Biochemist: The target is an ASCH domain-containing protein from Lachnospiraceae: MDGLIVKKRWLNLILSGKKTIEIRGSNTKKIGQTIYLLESGTNLVKGTCIIDSTYPISCSDWSEEREKHCVDISYSELKKRYKRPHAWVLRNVKLTEEEWKYEHPKGAIIWVKDVMPAYELQTGYIDVILRNNM

The starting binder is a nanobody, numbered sequentially along its chain: QVQLQESGGGLVQAGGSLRLSCAASGSPVIGNSVTWYRQAPGKQREWVATMNYDGSLNYASSVEGRFTLSRDNAKNTVYLQMNSLKPEDTAVYYCNLKRKANSYWGQGTQVTVSS

Structure prediction before any mutation:
């Protein structure tokens, strides 16, 4: 199962249910499938969700959907960063019962393919990870 | 107001075929996202297939290769062609349209696959 890397601030808003639209610079083909939510910089799996649909977000969409995307910058500032910004609509957001460490591939910035538990210790650690991931 | 009407459900023998229709009014299907879900008695609602805003298609692994999405823009309708049906496909099938951040649901159509 693949995982999406999200900065802690935005991830907390997603996990609380307040942020239901994630803003990215491009589209994705990972629609309908369950994905992990990965905290940037900590190598923690904190939840799961589904990307339900995507659309290119316009200036009027930006203003209308402010409560859902939770991003405070102007659309003109957003367009300086992204040539064609996309809304990724999130559904079925679930917190993990316990956070767990995953193996972060070198250079991964947006996606981690086939998220695997970090292998560090003995059978007891592996048993906990398998129980929480199943 | 946006309204969705599913049709084409019914009883079919295993190995048979059905075509479900999702006719929309109050919003075009083109340029928006249309998804089929299904729910069997006593089970959670399950994602089946999505036609996204750009026309790209995604299928659940359980139906890939057997189910096909298509669209008729003149009739403002999305179709789900279901081939090689199995008893496990028995469910109420729901159409969902997403226009930007808004979501609209149909009432559902029953599909029953007998062994």
């Amino acid at each position: 199962m693949d995982g999406l890397i999200v900065k802690k601030r935005w991830l907390n808003l997603i996990l609380s249910g307040k942020k239901t639209i994630e803003i990215r610079g491009s589209n994705t083909k990972k629609i309908g499938q369950t994905i992990y939510l990965l905290e940037s910089g900590t190598n923690l799996v904190k939840g799961t969700c589904i990307i339900d649909s995507t659309y290119p977000i316009s200036c009027s969409d930006w203003s209308e959907e402010r409560e859902k995307h939770c991003v405070d910058i102007s659309y003109s500032e957003l367009k300086k960063r992204y040539k064609r910004p996309h809304a990724w609509v999130l559904r079925n957001v679930k917190l993990t019962e316990e956070e767990w460490k995953y193996e972060h591939p070198k250079g991964a910035i947006i996606w981690v393919k086939d998220v695997m538990p970090a292998y560090e210790l003995q059978t007891g650690y592996i048993d906990v990870i398998l129980r929480n991931n199943m | 107001q946006v309204q969705l009407q599913e049709s084409g459900g019914g009883l079919v023998q295993a190995g048979g075929s059905l075509r479900l229709s999702c006719a929309a009014s109050g919003s075009p299907v083109i340029g928006n996202s249309v998804t089929w879900y299904r729910q069997a008695p006593g089970k959670q609602r399950e994602w089946v297939a999505t036609m996204n805003y750009d026309g790209s298609l995604n299928y659940a692994s359980s139906v890939e290769g057997r189910f096909t999405l298509s669209r008729d823009n003149a009739k403002n309708t999305v179709y789900l062609q279901m081939n090689s049906l199995k008893p496990e496909d028995t469910a109420v099938y729901y159409c969902n349209l997403k226009r930007k951040a808004n979501s609209y649901w149909g009432q559902g159509t029953q599909v029953t696959v007998s062994s």

Structural biologist: Nothing here is measured; every structure and every effect on binding is a model's prediction.

Biochemist: Consider three binder substitutions together: serine 33 to histidine, threonine 50 to tryptophan and tyrosine 53 to threonine. Do they raise, lower or preserve binding?

Structural biologist: They lower predicted binding sharply, leaving no reliable pose. In the starting design, Ser33 in CDR1 grazes the target's Ser53. In CDR2, Thr50 rests on target Ile31, while Tyr53 lies against target Asn27, Thr54, Tyr55, Pro56 and His86, hydrogen-bonding to the last. Added bulk or the missing ring could be responsible.

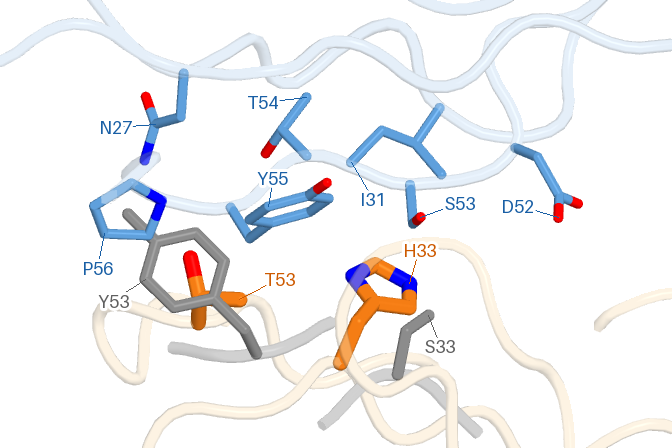
Tyrosine 53 to threonine and serine 33 to histidine near target Asn27, Ser53 and Tyr55, with old side chains gray, new ones orange and target residues blue. These views use one predicted model apiece and draw its polar contacts as dashes; the text follows the consensus of the predictions, so the two can differ.

Biochemist: With only tyrosine 53 to aspartate, would the binder lose grip?

Structural biologist: Yes, its predicted grip loosens greatly, and the model cannot place it with confidence. A short, charged side chain probably cannot cover the patch around target Pro56 or reach His86 as tyrosine does.

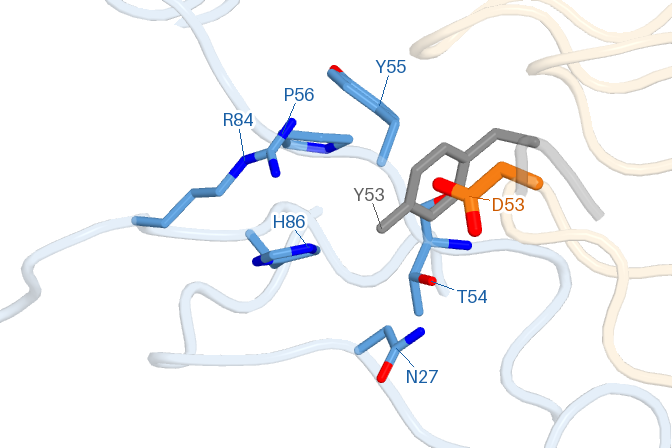
Tyrosine 53 to aspartate, with target Tyr55, Pro56 and His86.

Biochemist: Is serine 56 to asparagine, in CDR2, an improvement?

Structural biologist: Yes, a predicted improvement, and it becomes the running best. Serine has no consistent partner, whereas asparagine leans on the target's Lys29. Its extra length seems to bring that loop within reach.

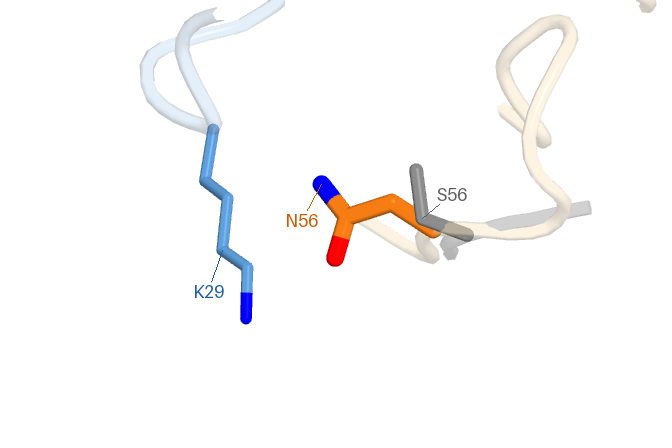
Serine 56 to asparagine, with target Lys29.

Biochemist: Does asparagine 52 to tyrosine gain or lose affinity against that running best?

Structural biologist: It loses a great deal of predicted affinity and has no dependable pose. The binder's Asn52, in CDR2, touches target Ile31 and hydrogen-bonds to both the backbone and side chain of target Thr54. A compact amide suits that arrangement, which a large ring probably cannot reproduce.

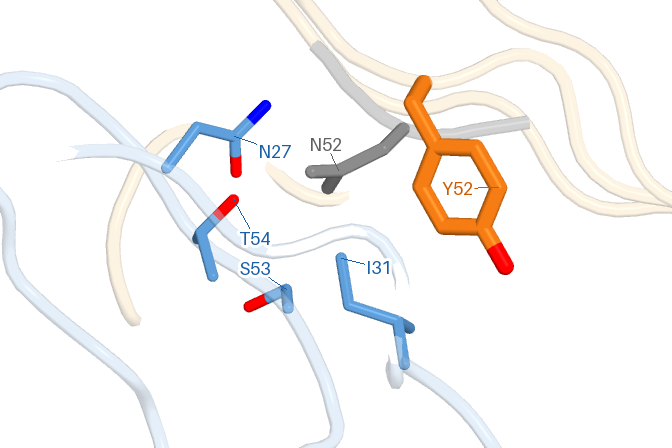
Asparagine 52 to tyrosine, with target Ile31 and Thr54.

Biochemist: Consider lysine 98 to arginine, in CDR3. What happens to binding?

Structural biologist: Predicted binding rises, and this step is carried forward. Arginine keeps lysine's salt bridge to target Asp52 and adds contact with target Val89, plausibly because its broad guanidinium group offers more surface with the same charge. Elsewhere, the binder's framework Tyr37 gains a hydrogen bond to target Arg91, and its Ala101 meets target Lys68.

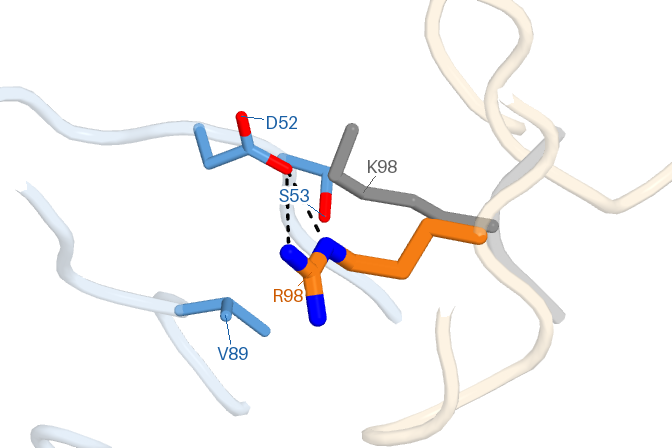
Lysine 98 to arginine, with target Asp52 and Val89.

Biochemist: Would asparagine 52 to glycine, tyrosine 53 to proline and asparagine 58 to histidine loosen the grip?

Structural biologist: Yes, severely, according to the prediction, and no convincing pose remains. The side chains that hydrogen-bond to target Thr54 and His86 are both gone, and Asn58, which sits against target Ile31, changes too. Glycine and proline may also reshape CDR2, but these effects cannot be separated.

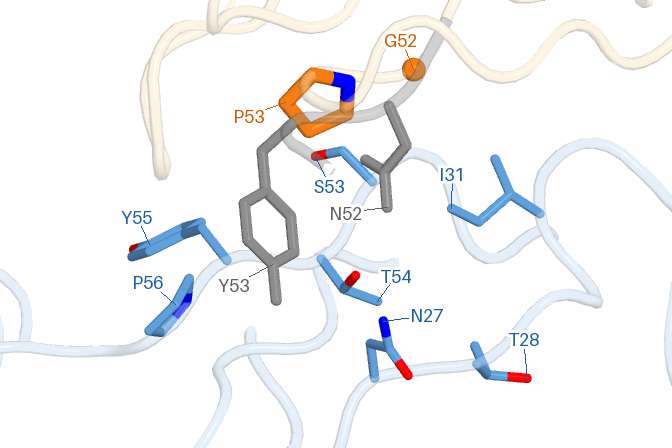
Tyrosine 53 to proline and asparagine 52 to glycine, with target Ile31, Thr54 and Pro56.

Biochemist: Is it an improvement to change isoleucine 30, asparagine 52 and asparagine 56 all to serine?

Structural biologist: No, a large predicted regression. Position 30, in CDR1, has no lasting contact either way. The binder's Ser52 only brushes target Ile31 and lacks the hydrogen bonds to Thr54, while Ser56 lets go of target Lys29. A new hydrogen bond from Arg98 to target Ser53 apparently cannot compensate.

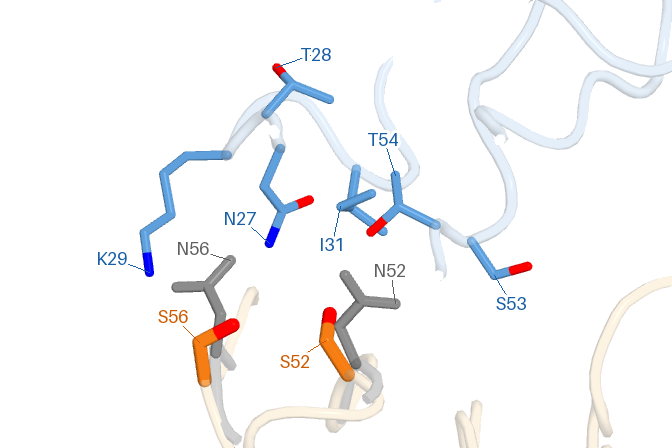
Asparagine 52 to serine and asparagine 56 to serine, with target Lys29, Ile31 and Thr54.

Biochemist: Does alanine 101 to glycine, in CDR3, gain or lose affinity?

Structural biologist: It loses predicted affinity heavily. Alanine nestles against the target's helical Glu65 and Lys68, and its backbone hydrogen-bonds to both. Glycine merely skims target Tyr55 and Glu65. Removing the methyl group probably costs packing and makes the loop more flexible, which could explain why even the backbone bonds disappear.

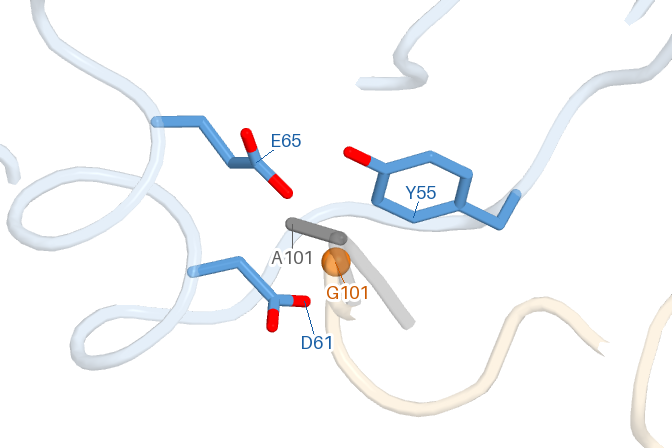
Alanine 101 to glycine, with the old binder laid onto the new pose beside target Tyr55, Asp61 and Glu65.

Biochemist: Consider tyrosine 53 to glutamine. Is binding raised, lowered or preserved?

Structural biologist: Lowered drastically in the prediction, with no trustworthy pose. Glutamine can form hydrogen bonds, but it lacks the flat aromatic face that tyrosine lays against the target from Thr54 to Pro56. Polarity alone seems insufficient.

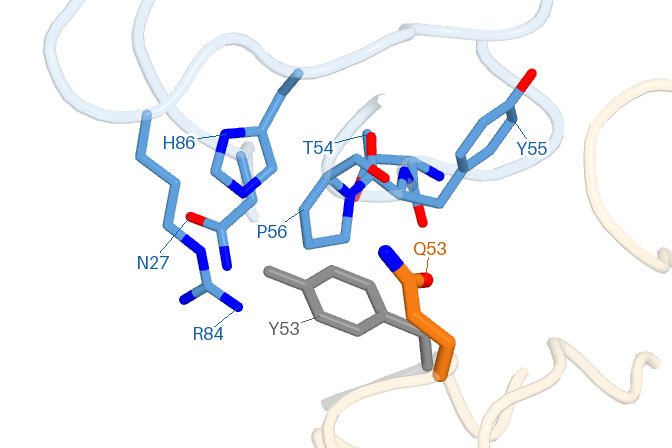
Tyrosine 53 to glutamine, with target Thr54, Pro56 and His86.

Biochemist: Would serine 33 to alanine, asparagine 58 to phenylalanine and alanine 101 to valine cost the binder grip?

Structural biologist: No, its predicted grip tightens, making this the running best. Ala33 stays marginal, just touching target Ser53. Phe58, in CDR2, covers target Lys29 as well as Ile31, although the binder's Asn56 loses its Lys29 contact. Val101 no longer shows alanine's backbone hydrogen bonds, but stays against target Glu65 and Lys68 and reaches Ile21. More nonpolar contact is a plausible explanation, though no single substitution can take the credit.

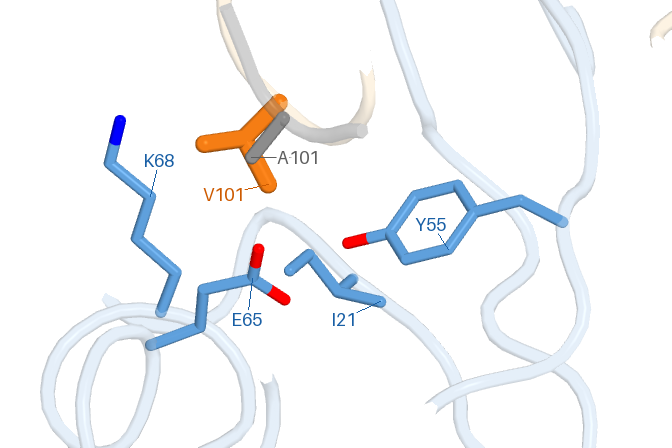
Alanine 101 to valine, with target Ile21, Glu65 and Lys68.

Biochemist: Do asparagine 52 to serine, tyrosine 53 to serine and lysine 100 to histidine improve on that?

Structural biologist: No, they bring a steep predicted regression and an uncertain pose. Besides shortening the CDR2 pair, this step removes Lys100 from CDR3, where it lies along target Tyr55 and forms a salt bridge with target Asp61. Histidine is shorter and mostly uncharged, so probably a poor substitute, but its share of the loss is unknown.

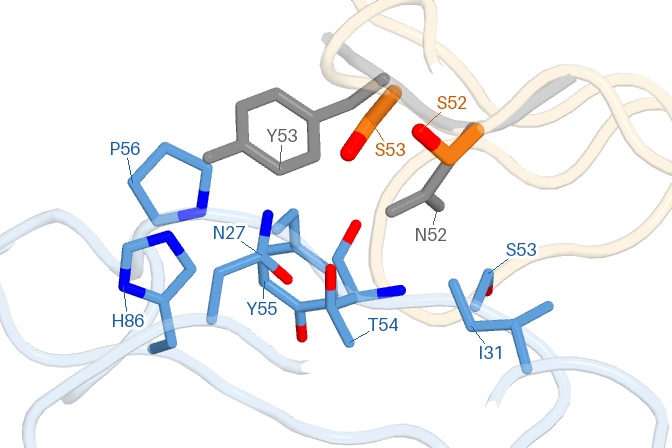
Tyrosine 53 to serine and asparagine 52 to serine, with the variant laid onto the earlier design's pose beside target Ile31, Thr54 and His86.

Biochemist: Does phenylalanine 58 to tryptophan gain or lose affinity?

Structural biologist: It loses predicted affinity, so phenylalanine stays. Both rings sit against target Lys29 and Ile31, so the contacts do not explain the difference.

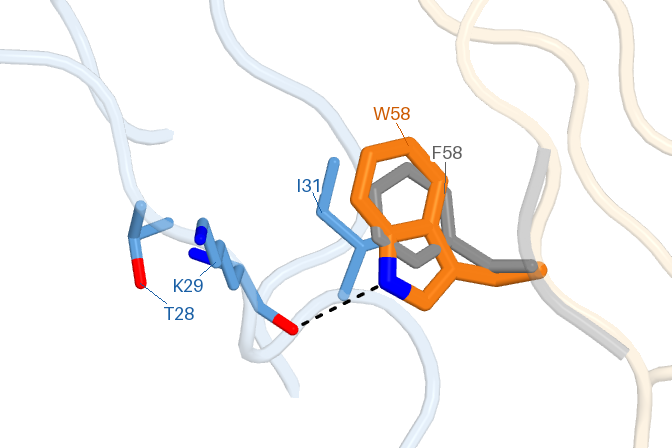
Phenylalanine 58 to tryptophan, with target Lys29 and Ile31.

Biochemist: Consider tyrosine 53 to glutamine again, now on the current running best. What does it do?

Structural biologist: It lowers predicted binding greatly, again without a credible pose. The substitutions adopted since apparently cannot replace tyrosine's packing and its hydrogen bond to target His86.

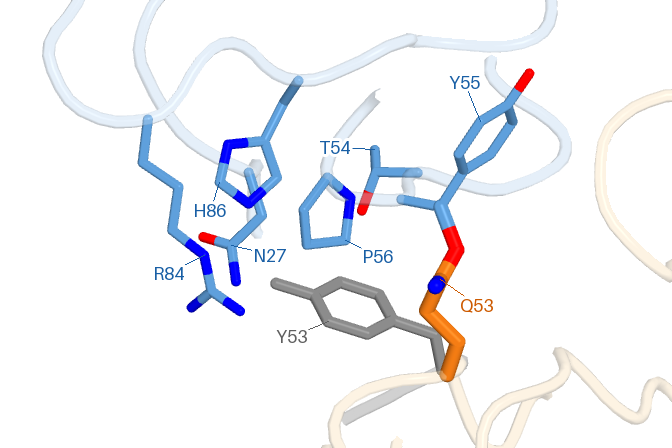
Tyrosine 53 to glutamine, with target Tyr55, Pro56 and His86.

Biochemist: With alanine 33 to aspartate, tyrosine 53 to arginine and phenylalanine 58 to glutamine, would the grip loosen?

Structural biologist: Yes, the predicted grip loosens dramatically, and the binder finds no clear position. The rings against target Pro56 and Ile31 are both removed, and a charge replaces the methyl group beside target Ser53. Losing Tyr53 might suffice, judging by the single substitutions there.

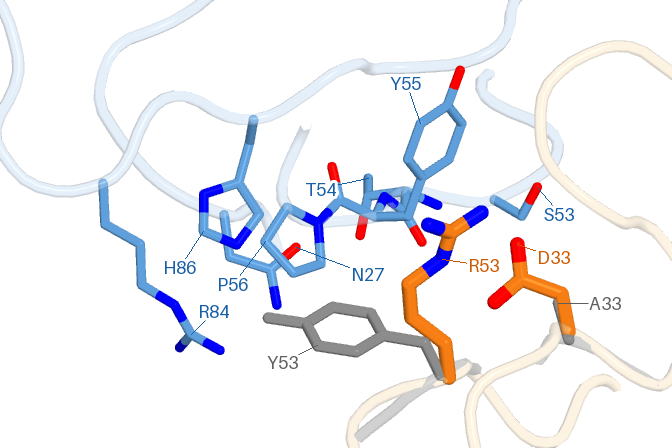
Tyrosine 53 to arginine and alanine 33 to aspartate, with the variant laid onto the earlier design's pose beside target Ser53, Pro56 and His86.

Biochemist: Are phenylalanine 58 to isoleucine, arginine 98 to serine and valine 101 to isoleucine an improvement?

Structural biologist: No, a major predicted regression. Ile58 hardly reaches target Lys29 and Ile31, and Ser98 gives up the salt bridge to target Asp52 and the contact with Val89. The binder's Asn52 also loses its bond to the backbone of target Thr54. Ile101 keeps valine's partners and adds target Tyr55, so the damage more likely comes from the other two substitutions.

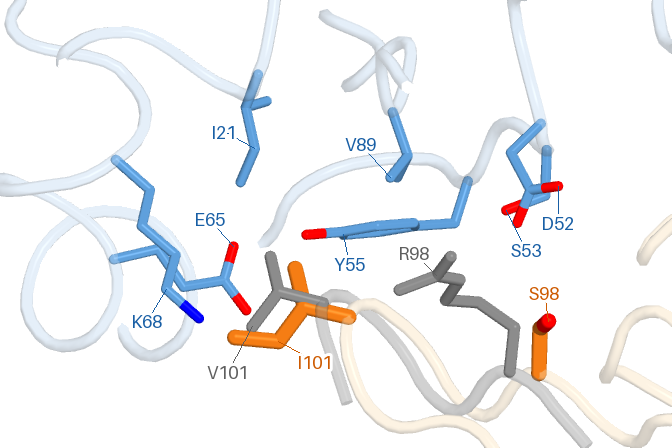
Valine 101 to isoleucine and arginine 98 to serine, with target Ile21, Asp52, Tyr55 and Val89.

Biochemist: Which design is best overall?

Structural biologist: The one carrying Ala33, Asn56, Phe58, Arg98 and Val101. It is predicted to bind far better than the start, with a confidently modelled interface: QVQLQESGGGLVQAGGSLRLSCAASGSPVIGNAVTWYRQAPGKQREWVATMNYDGNLFYASSVEGRFTLSRDNAKNTVYLQMNSLKPEDTAVYYCNLRRKVNSYWGQGTQVTVSS

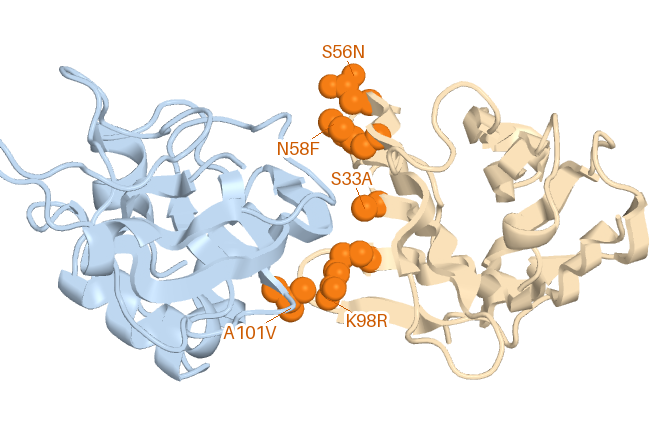
The whole final complex, with the target pale blue, the binder pale orange and side chains that differ from the start as orange spheres.

Biochemist: What does this target want from a binder?

Structural biologist: In CDR2, the predictions favor tyrosine at 53, covering target Thr54 to Pro56 and bonding to His86, and a compact amide at 52 for Thr54. The best design also places a phenyl ring at 58 over target Lys29 and Ile31. Asparagine at 56 helps when introduced, though its contact later fades.

In CDR3, they favor long, positive side chains facing the target's acids: arginine at 98 for Asp52 and, less directly tested, lysine at 100 for Asp61. Position 101 appears to suit a modest nonpolar side chain against target Ile21, Glu65 and Lys68.

Supporting contacts, never varied alone, come from the binder's Tyr37 with target Asp52 and Arg91, Trp47 with Gly32, Thr50 with Ile31, and Asp54 with Asn27. The predictions argue against replacing Tyr53 or Asn52, enlarging Phe58 to tryptophan or putting glycine at 101, and probably against giving up either salt bridge.